Designing a minibinder against the N-acyltransferase YncA

An isoleucine on a target loop lay at the centre of this binding site. The target was the N-acyltransferase YncA from Actinomycetota, and the binder was a 77-residue minibinder. All complexes described here were computer models, and every binding outcome was predicted from them rather than measured.

Target sequence: MSSRSAPRGIDIRNLIPQDSEQLRQIYNHAVLSSTATLDLVPRTHADQERWLEQHLGIYPALVAVAKDQPIGYASISPFRPRAGYNSTVEDSVYIDPNYQGQGVGRLLLEHLIVTATSLGFHSCIAHIVADHKASLQLHVGCDFRLVGVEREIGRKFGRWIDMAILQRQLR

Starting binder sequence: RPLTAAEERELLVRRLEELARGNPELEAAVRVLKEKSKNLSAAQAKGFTRDVDQMQGDAEDQLQMLQIQARAIDRIN

That isoleucine, target I58, met both helix 3 and helix 4 of the starting binder. Helix 3 also faced target E53, while helix 4 reached target N86, S87 and the patch around L119. Each mutant was made from, and compared with, the best binder so far, called the incumbent.

1. D51M replaced a helix 3 aspartate that hydrogen-bonded to the backbone of target I58 and lay against I58 and Y59. In this mutant, predicted binding was preserved. Methionine kept the packing without the hydrogen bond, and binder Q56 gained contact with target A83, so nonpolar contact may have offset the loss. The starting design remained the incumbent.

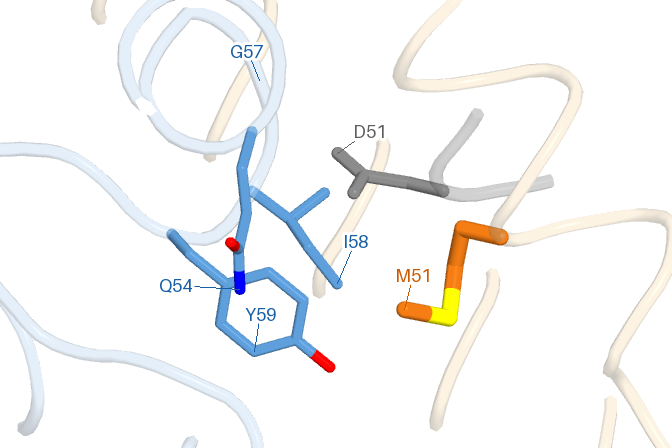
D51M, with the old side chain in gray, the new one in orange, and target Q54, G57, I58 and Y59 in blue. In every panel, a dashed line is a polar contact in that particular model; the text goes by what most predictions agree on, which may be fewer bonds.

2. A72F put an aromatic ring on helix 4, where alanine had rested against target I58. The binder carrying it was predicted to underperform the incumbent. No reliable bound arrangement emerged, so contacts could not explain the result, and alanine stayed.

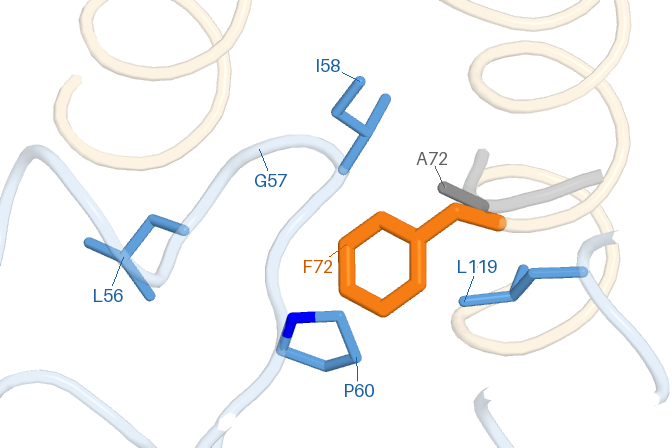
A72F beside target G57, I58, P60 and L119.

3. I68R changed a helix 4 isoleucine nestled among target I58, L119, G120 and F121. Of the two designs, the better predicted binder was the mutant, by a wide margin. Arginine still touched I58 and F121, and it hydrogen-bonded to target S87 and the backbone of L119 and G120. Its hydrocarbon stem probably stood in for isoleucine while its tip reached polar groups nearby. I68R was carried forward.

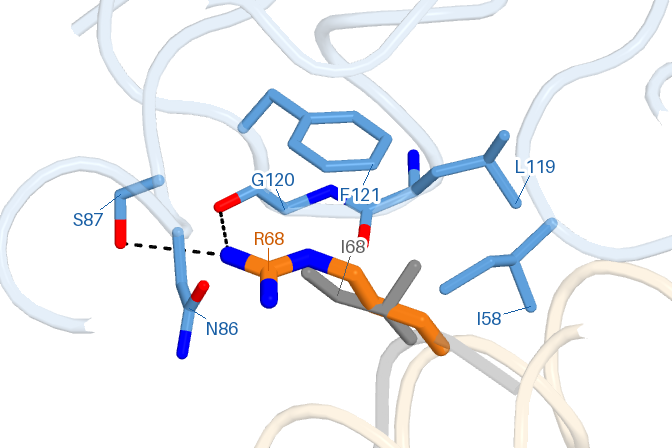
I68R among target I58, S87, L119, G120 and F121.

4. F48Y and A72F came together, altering a helix 3 ring that covered target G57 and I58 and the alanine beside I58. Predicted affinity, with the incumbent as reference, decreased sharply. The binder could not be placed with confidence, and the pair was dropped. A72F had already been unfavorable alone, but the effect of the tyrosine hydroxyl could not be separated out.

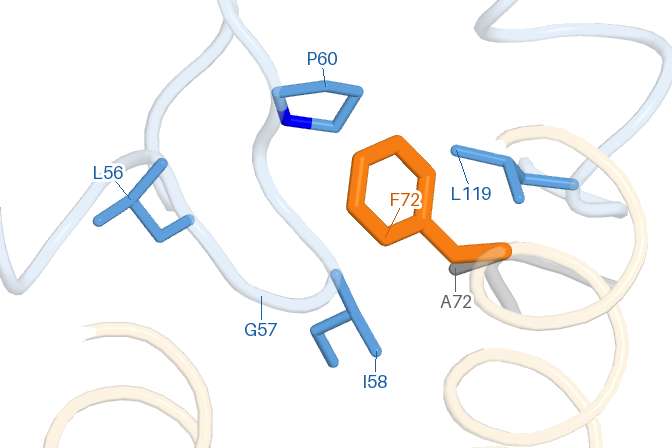
A72F, one mutation of the pair, near target G57, I58, P60 and L119.

5. Q56N shortened a binder loop residue that had made a backbone hydrogen bond with target N86. This mutant was expected to bind more tightly than the incumbent. Asparagine hydrogen-bonded to target N86 and the P81 backbone and leaned on A83, while binder D61 also engaged N86. The shorter amide apparently suited the spacing of these partners. Q56N joined the incumbent.

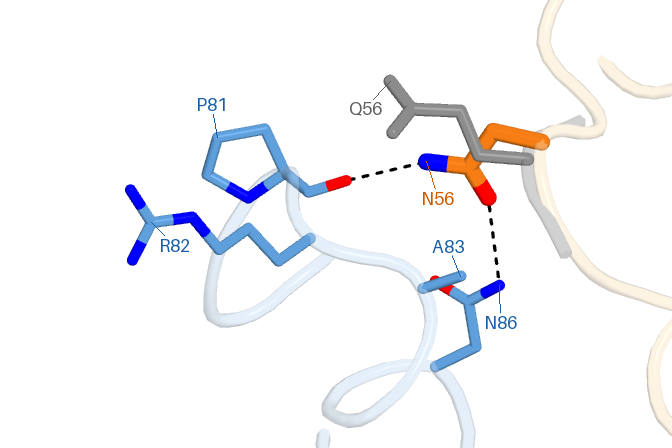
Q56N with target P81, R82, A83 and N86.

6. N56K exchanged that asparagine, with its links to target P81, A83 and N86, for lysine. The models indicated that the mutant should bind less tightly than the incumbent. Lysine only grazed A83. A long, flexible amine presumably could not replace a compact amide that both donates and accepts hydrogen bonds, and asparagine was kept.

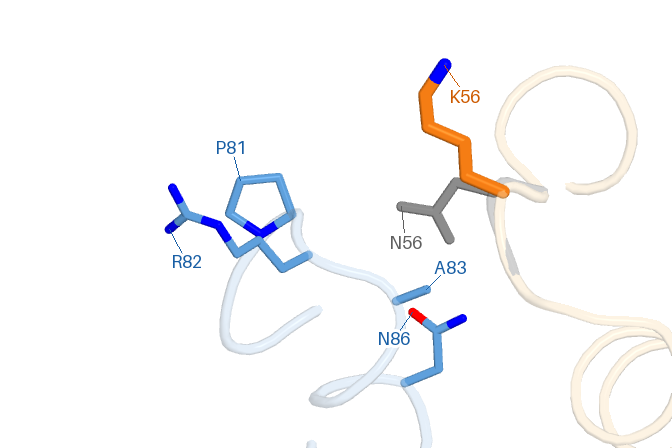
N56K with target P81, R82, A83 and N86.

7. A43G and R71A trimmed a helix 3 alanine that brushed target P17 and L56, and a helix 4 arginine that lay on target L119 and hydrogen-bonded to its backbone. Predicted binding was diminished. A71 kept the packing but not the bond, and binder R68 lost its bond to target G120. Either those losses or a helix loosened by glycine could have been responsible. Neither mutation was retained.

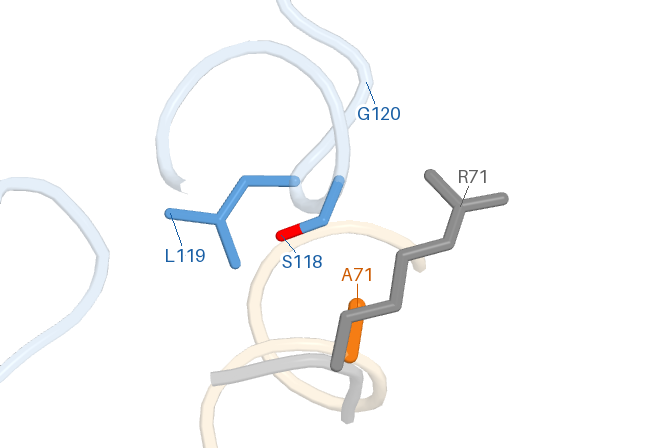
R71A beside target S118, L119 and G120.

8. K46N removed the charge from a helix 3 lysine that ran alongside target E53 and formed a salt bridge with it. This binder underperformed the incumbent in predicted binding. Asparagine scarcely reached E53, suggesting that the position needed length, positive charge or both. Lysine stayed.

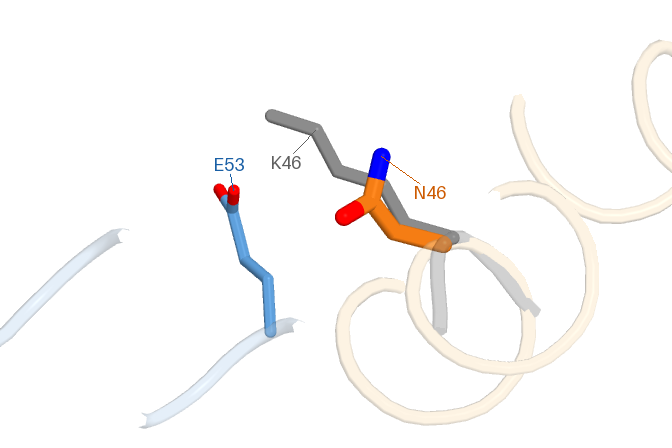
K46N opposite target E53.

9. Q69M replaced a helix 4 glutamine that sat against target I58. Between incumbent and mutant, the better binder in the models was the mutant. Methionine touched the same residue, although binder R68 lost its contact with I58 and its bond to target G120. A nonpolar side chain was plausibly a better neighbor for isoleucine than an amide had been. Q69M was carried forward.

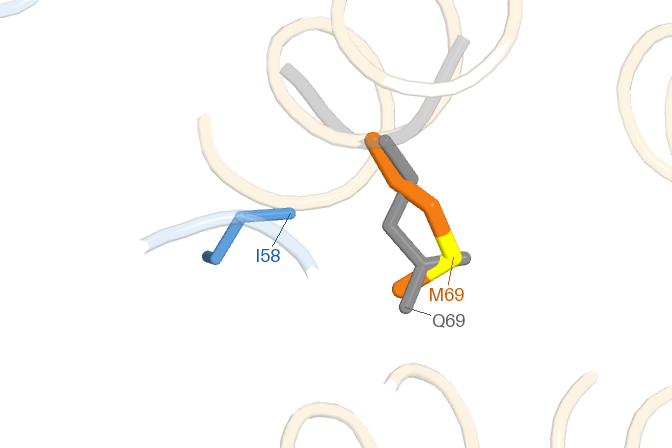
Q69M next to target I58.

10. K46R put a different basic residue in place of the lysine paired with target E53. Computed affinity, relative to the incumbent, was maintained. Arginine reproduced both the packing and the salt bridge, which supported the idea that either long, positive side chain could serve. The incumbent kept its lysine.

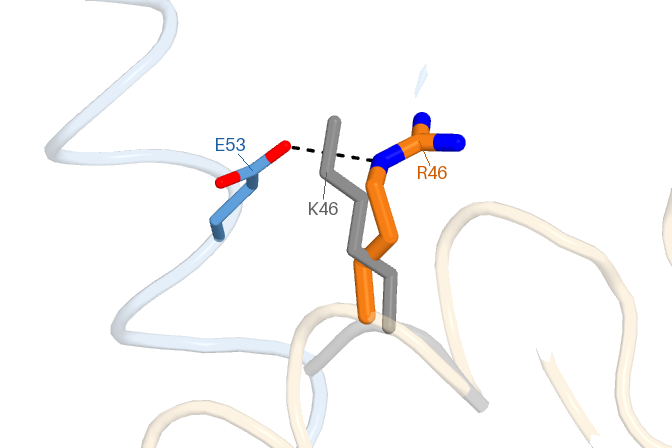
K46R opposite target E53.

11. D51P introduced proline into helix 3, where aspartate touched target I58 and bonded to its backbone. The mutant was expected to bind far more weakly than the incumbent. Proline still touched I58, but the bond was gone, and binder N56 lost its hold on target P81 and A83. Lacking a backbone amide hydrogen, proline may have distorted the helix and shifted the following loop. It was discarded.

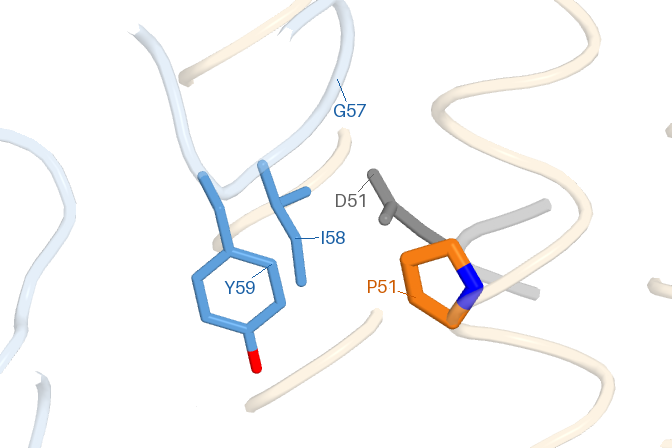
D51P near target G57, I58 and Y59.

12. G47E and R68E placed glutamates at a helix 3 glycine that skimmed target E53, L56 and G57, and at the arginine that bonded to target S87 and touched F121. According to the models, this mutant should bind much less tightly than the incumbent. No dependable complex was obtained. Crowding at position 47, repulsion from E53 and loss of the arginine contacts were all possible causes, and the pair was set aside.

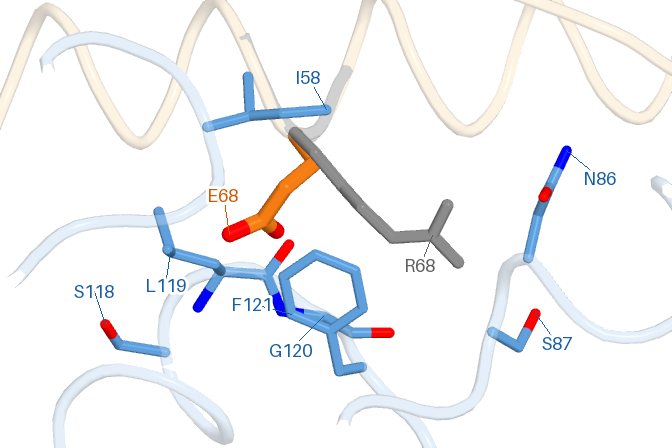
R68E, laid onto the earlier design's pose, among target I58, S87, L119 and F121.

13. A72W put the largest side chain in place of the alanine beside target I58. Predicted binding was preserved. Tryptophan spread over target N14, P60, T115 and L119 and hydrogen-bonded to the G57 backbone, while binder R75 lost its contacts with N14 and T115. Gains and losses seemed to cancel, and alanine stayed. Bulk alone was therefore a poor explanation for the earlier phenylalanine result.

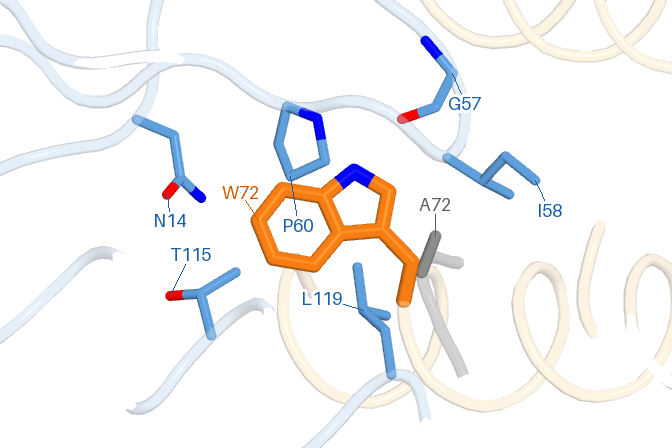
A72W with target N14, G57, P60, T115 and L119.

14. D51V substituted a branched, nonpolar residue for the aspartate bonded to the target I58 backbone. The binder carrying it was predicted to underperform the incumbent by a large margin. Valine touched I58 without making the bond. Because methionine had lost the same bond at no evident cost, the poorer fit of a beta-branched residue in a helix may have contributed. Aspartate was retained.

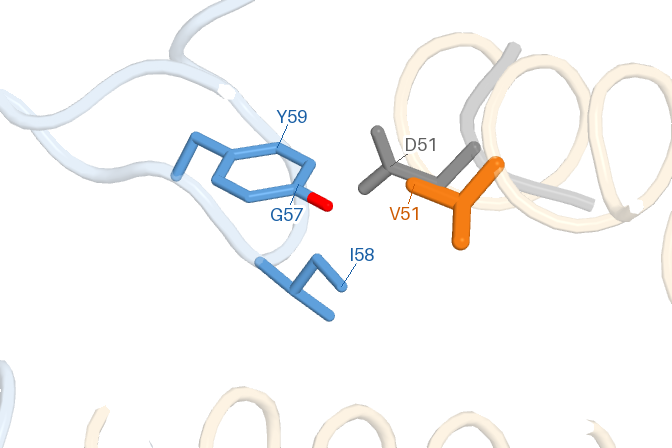
D51V near target G57, I58 and Y59.

15. R75P changed an arginine near the end of helix 4 that hydrogen-bonded to target N14 and rested on T115. The better predicted binder of the two was the incumbent, by far. Proline made no lasting contact, and binder A72 came away from target I58. The mutation probably disturbed the end of the helix as well as removing the arginine's contacts.

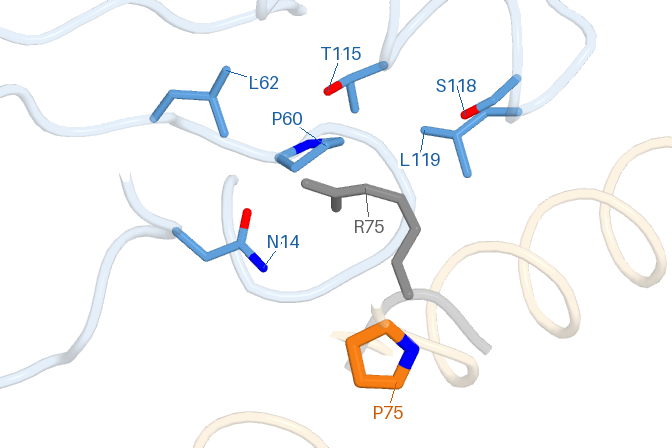
R75P with target N14, P60, T115 and L119.

16. Q44N and R68I shortened a helix 3 glutamine that lightly touched target L56, and restored isoleucine where arginine had contacted target S87 and F121. Predicted affinity increased over that of the incumbent. N44 hydrogen-bonded to the L56 backbone, I68 settled against target I58, L119 and F121, and binder Q64 and M65 regained target S87 and N86, respectively. Both mutations were carried forward. Arginine's earlier advantage might have faded as its contacts thinned after Q69M, or N44 might have outweighed its loss; neither mutation was tested alone in this background.

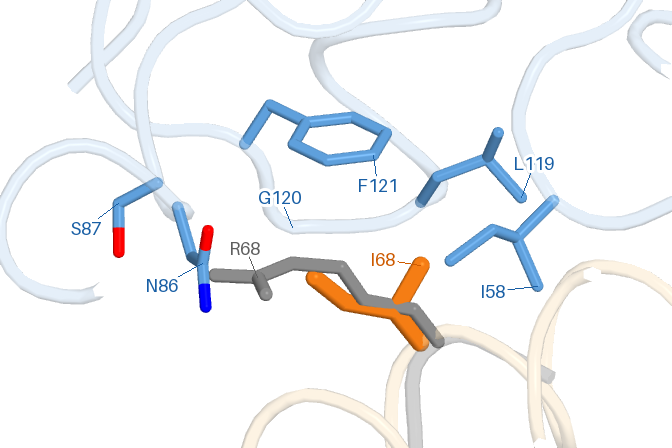
R68I among target I58, S87, L119 and F121.

17. F48R and R71E put a positive charge in place of the ring over target G57 and I58, and reversed the charge of the arginine bonded to the target L119 backbone. This mutant was expected to bind far more weakly than the incumbent. Its placement on the target was uncertain. Losing either the aromatic packing or the hydrogen-bond donor could have mattered, and neither mutation was kept.

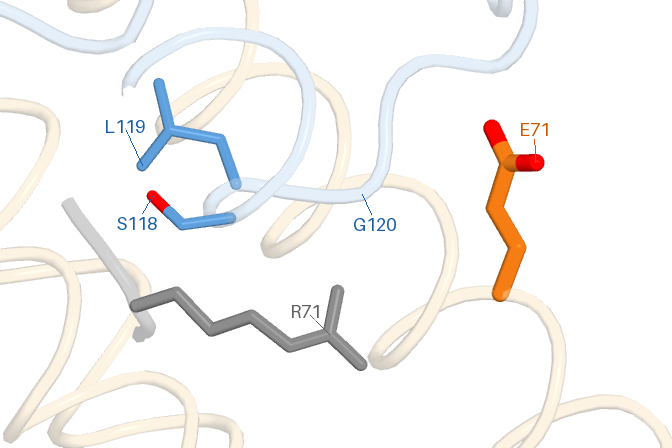
R71E, laid onto the earlier design's pose, beside target S118, L119 and G120.

18. D51E lengthened the aspartate at the target I58 backbone by a methylene group while keeping its charge. The models indicated that the mutant should bind much less tightly than the incumbent. Glutamate lay against target I58 and Y59 but missed the hydrogen bond. It may have left an unpartnered charge against a nonpolar surface, a cost that methionine would have avoided. The incumbent stood.

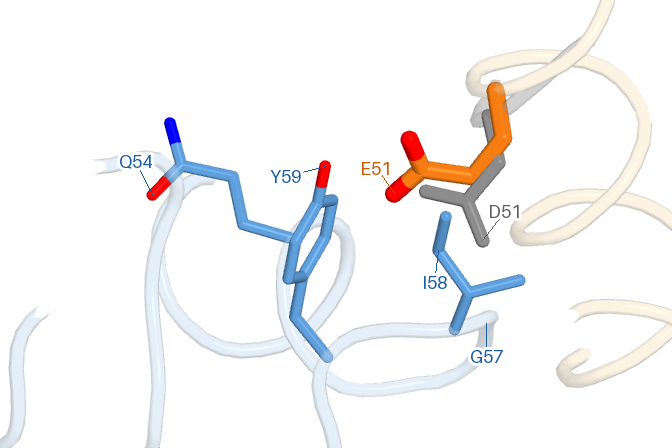
D51E with target Q54, G57, I58 and Y59.

The best design overall was mutant 16, which was predicted to bind far better than the start and had a confidently modelled interface. It carried Q44N, Q56N and Q69M, with position 68 returned to isoleucine.

Final binder sequence: RPLTAAEERELLVRRLEELARGNPELEAAVRVLKEKSKNLSAANAKGFTRDVDQMNGDAEDQLQMLQIMARAIDRIN

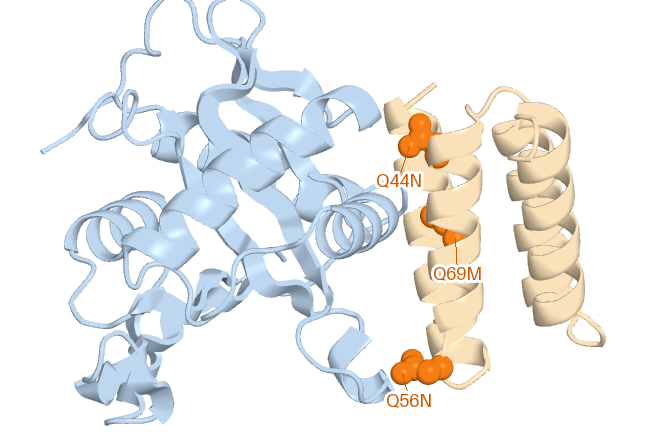
The final complex, with the target in pale blue, the binder in pale orange, and the side chains changed by Q44N, Q56N and Q69M as orange spheres.

The predictions favored a binder that surrounded target I58 with nonpolar side chains, supplied by F48, I68, M69 and A72. Position 68 also suited arginine when its tip reached target S87 and the nearby backbone. Position 72 tolerated tryptophan without gain, though phenylalanine fared worse in an earlier background.

Around that core, the predictions favored polar side chains whose length matched their partners. Short ones met the target backbone: binder D51 at I58, N56 at P81 and, with less direct support, N44 at L56. Binder N56, D61, Q64 and M65 also held the region of target N86 and S87. Long, basic residues served elsewhere, with lysine or arginine at position 46 facing target E53, R71 at target L119, and R75 at target N14 and T115.

The changes to avoid, by these predictions, were proline at helical positions 51 and 75, valine or glutamate at 51, lysine at 56 and asparagine at 46. The pairs F48Y with A72F, A43G with R71A, G47E with R68E, and F48R with R71E were also disfavored, although the cost within each pair could not be apportioned.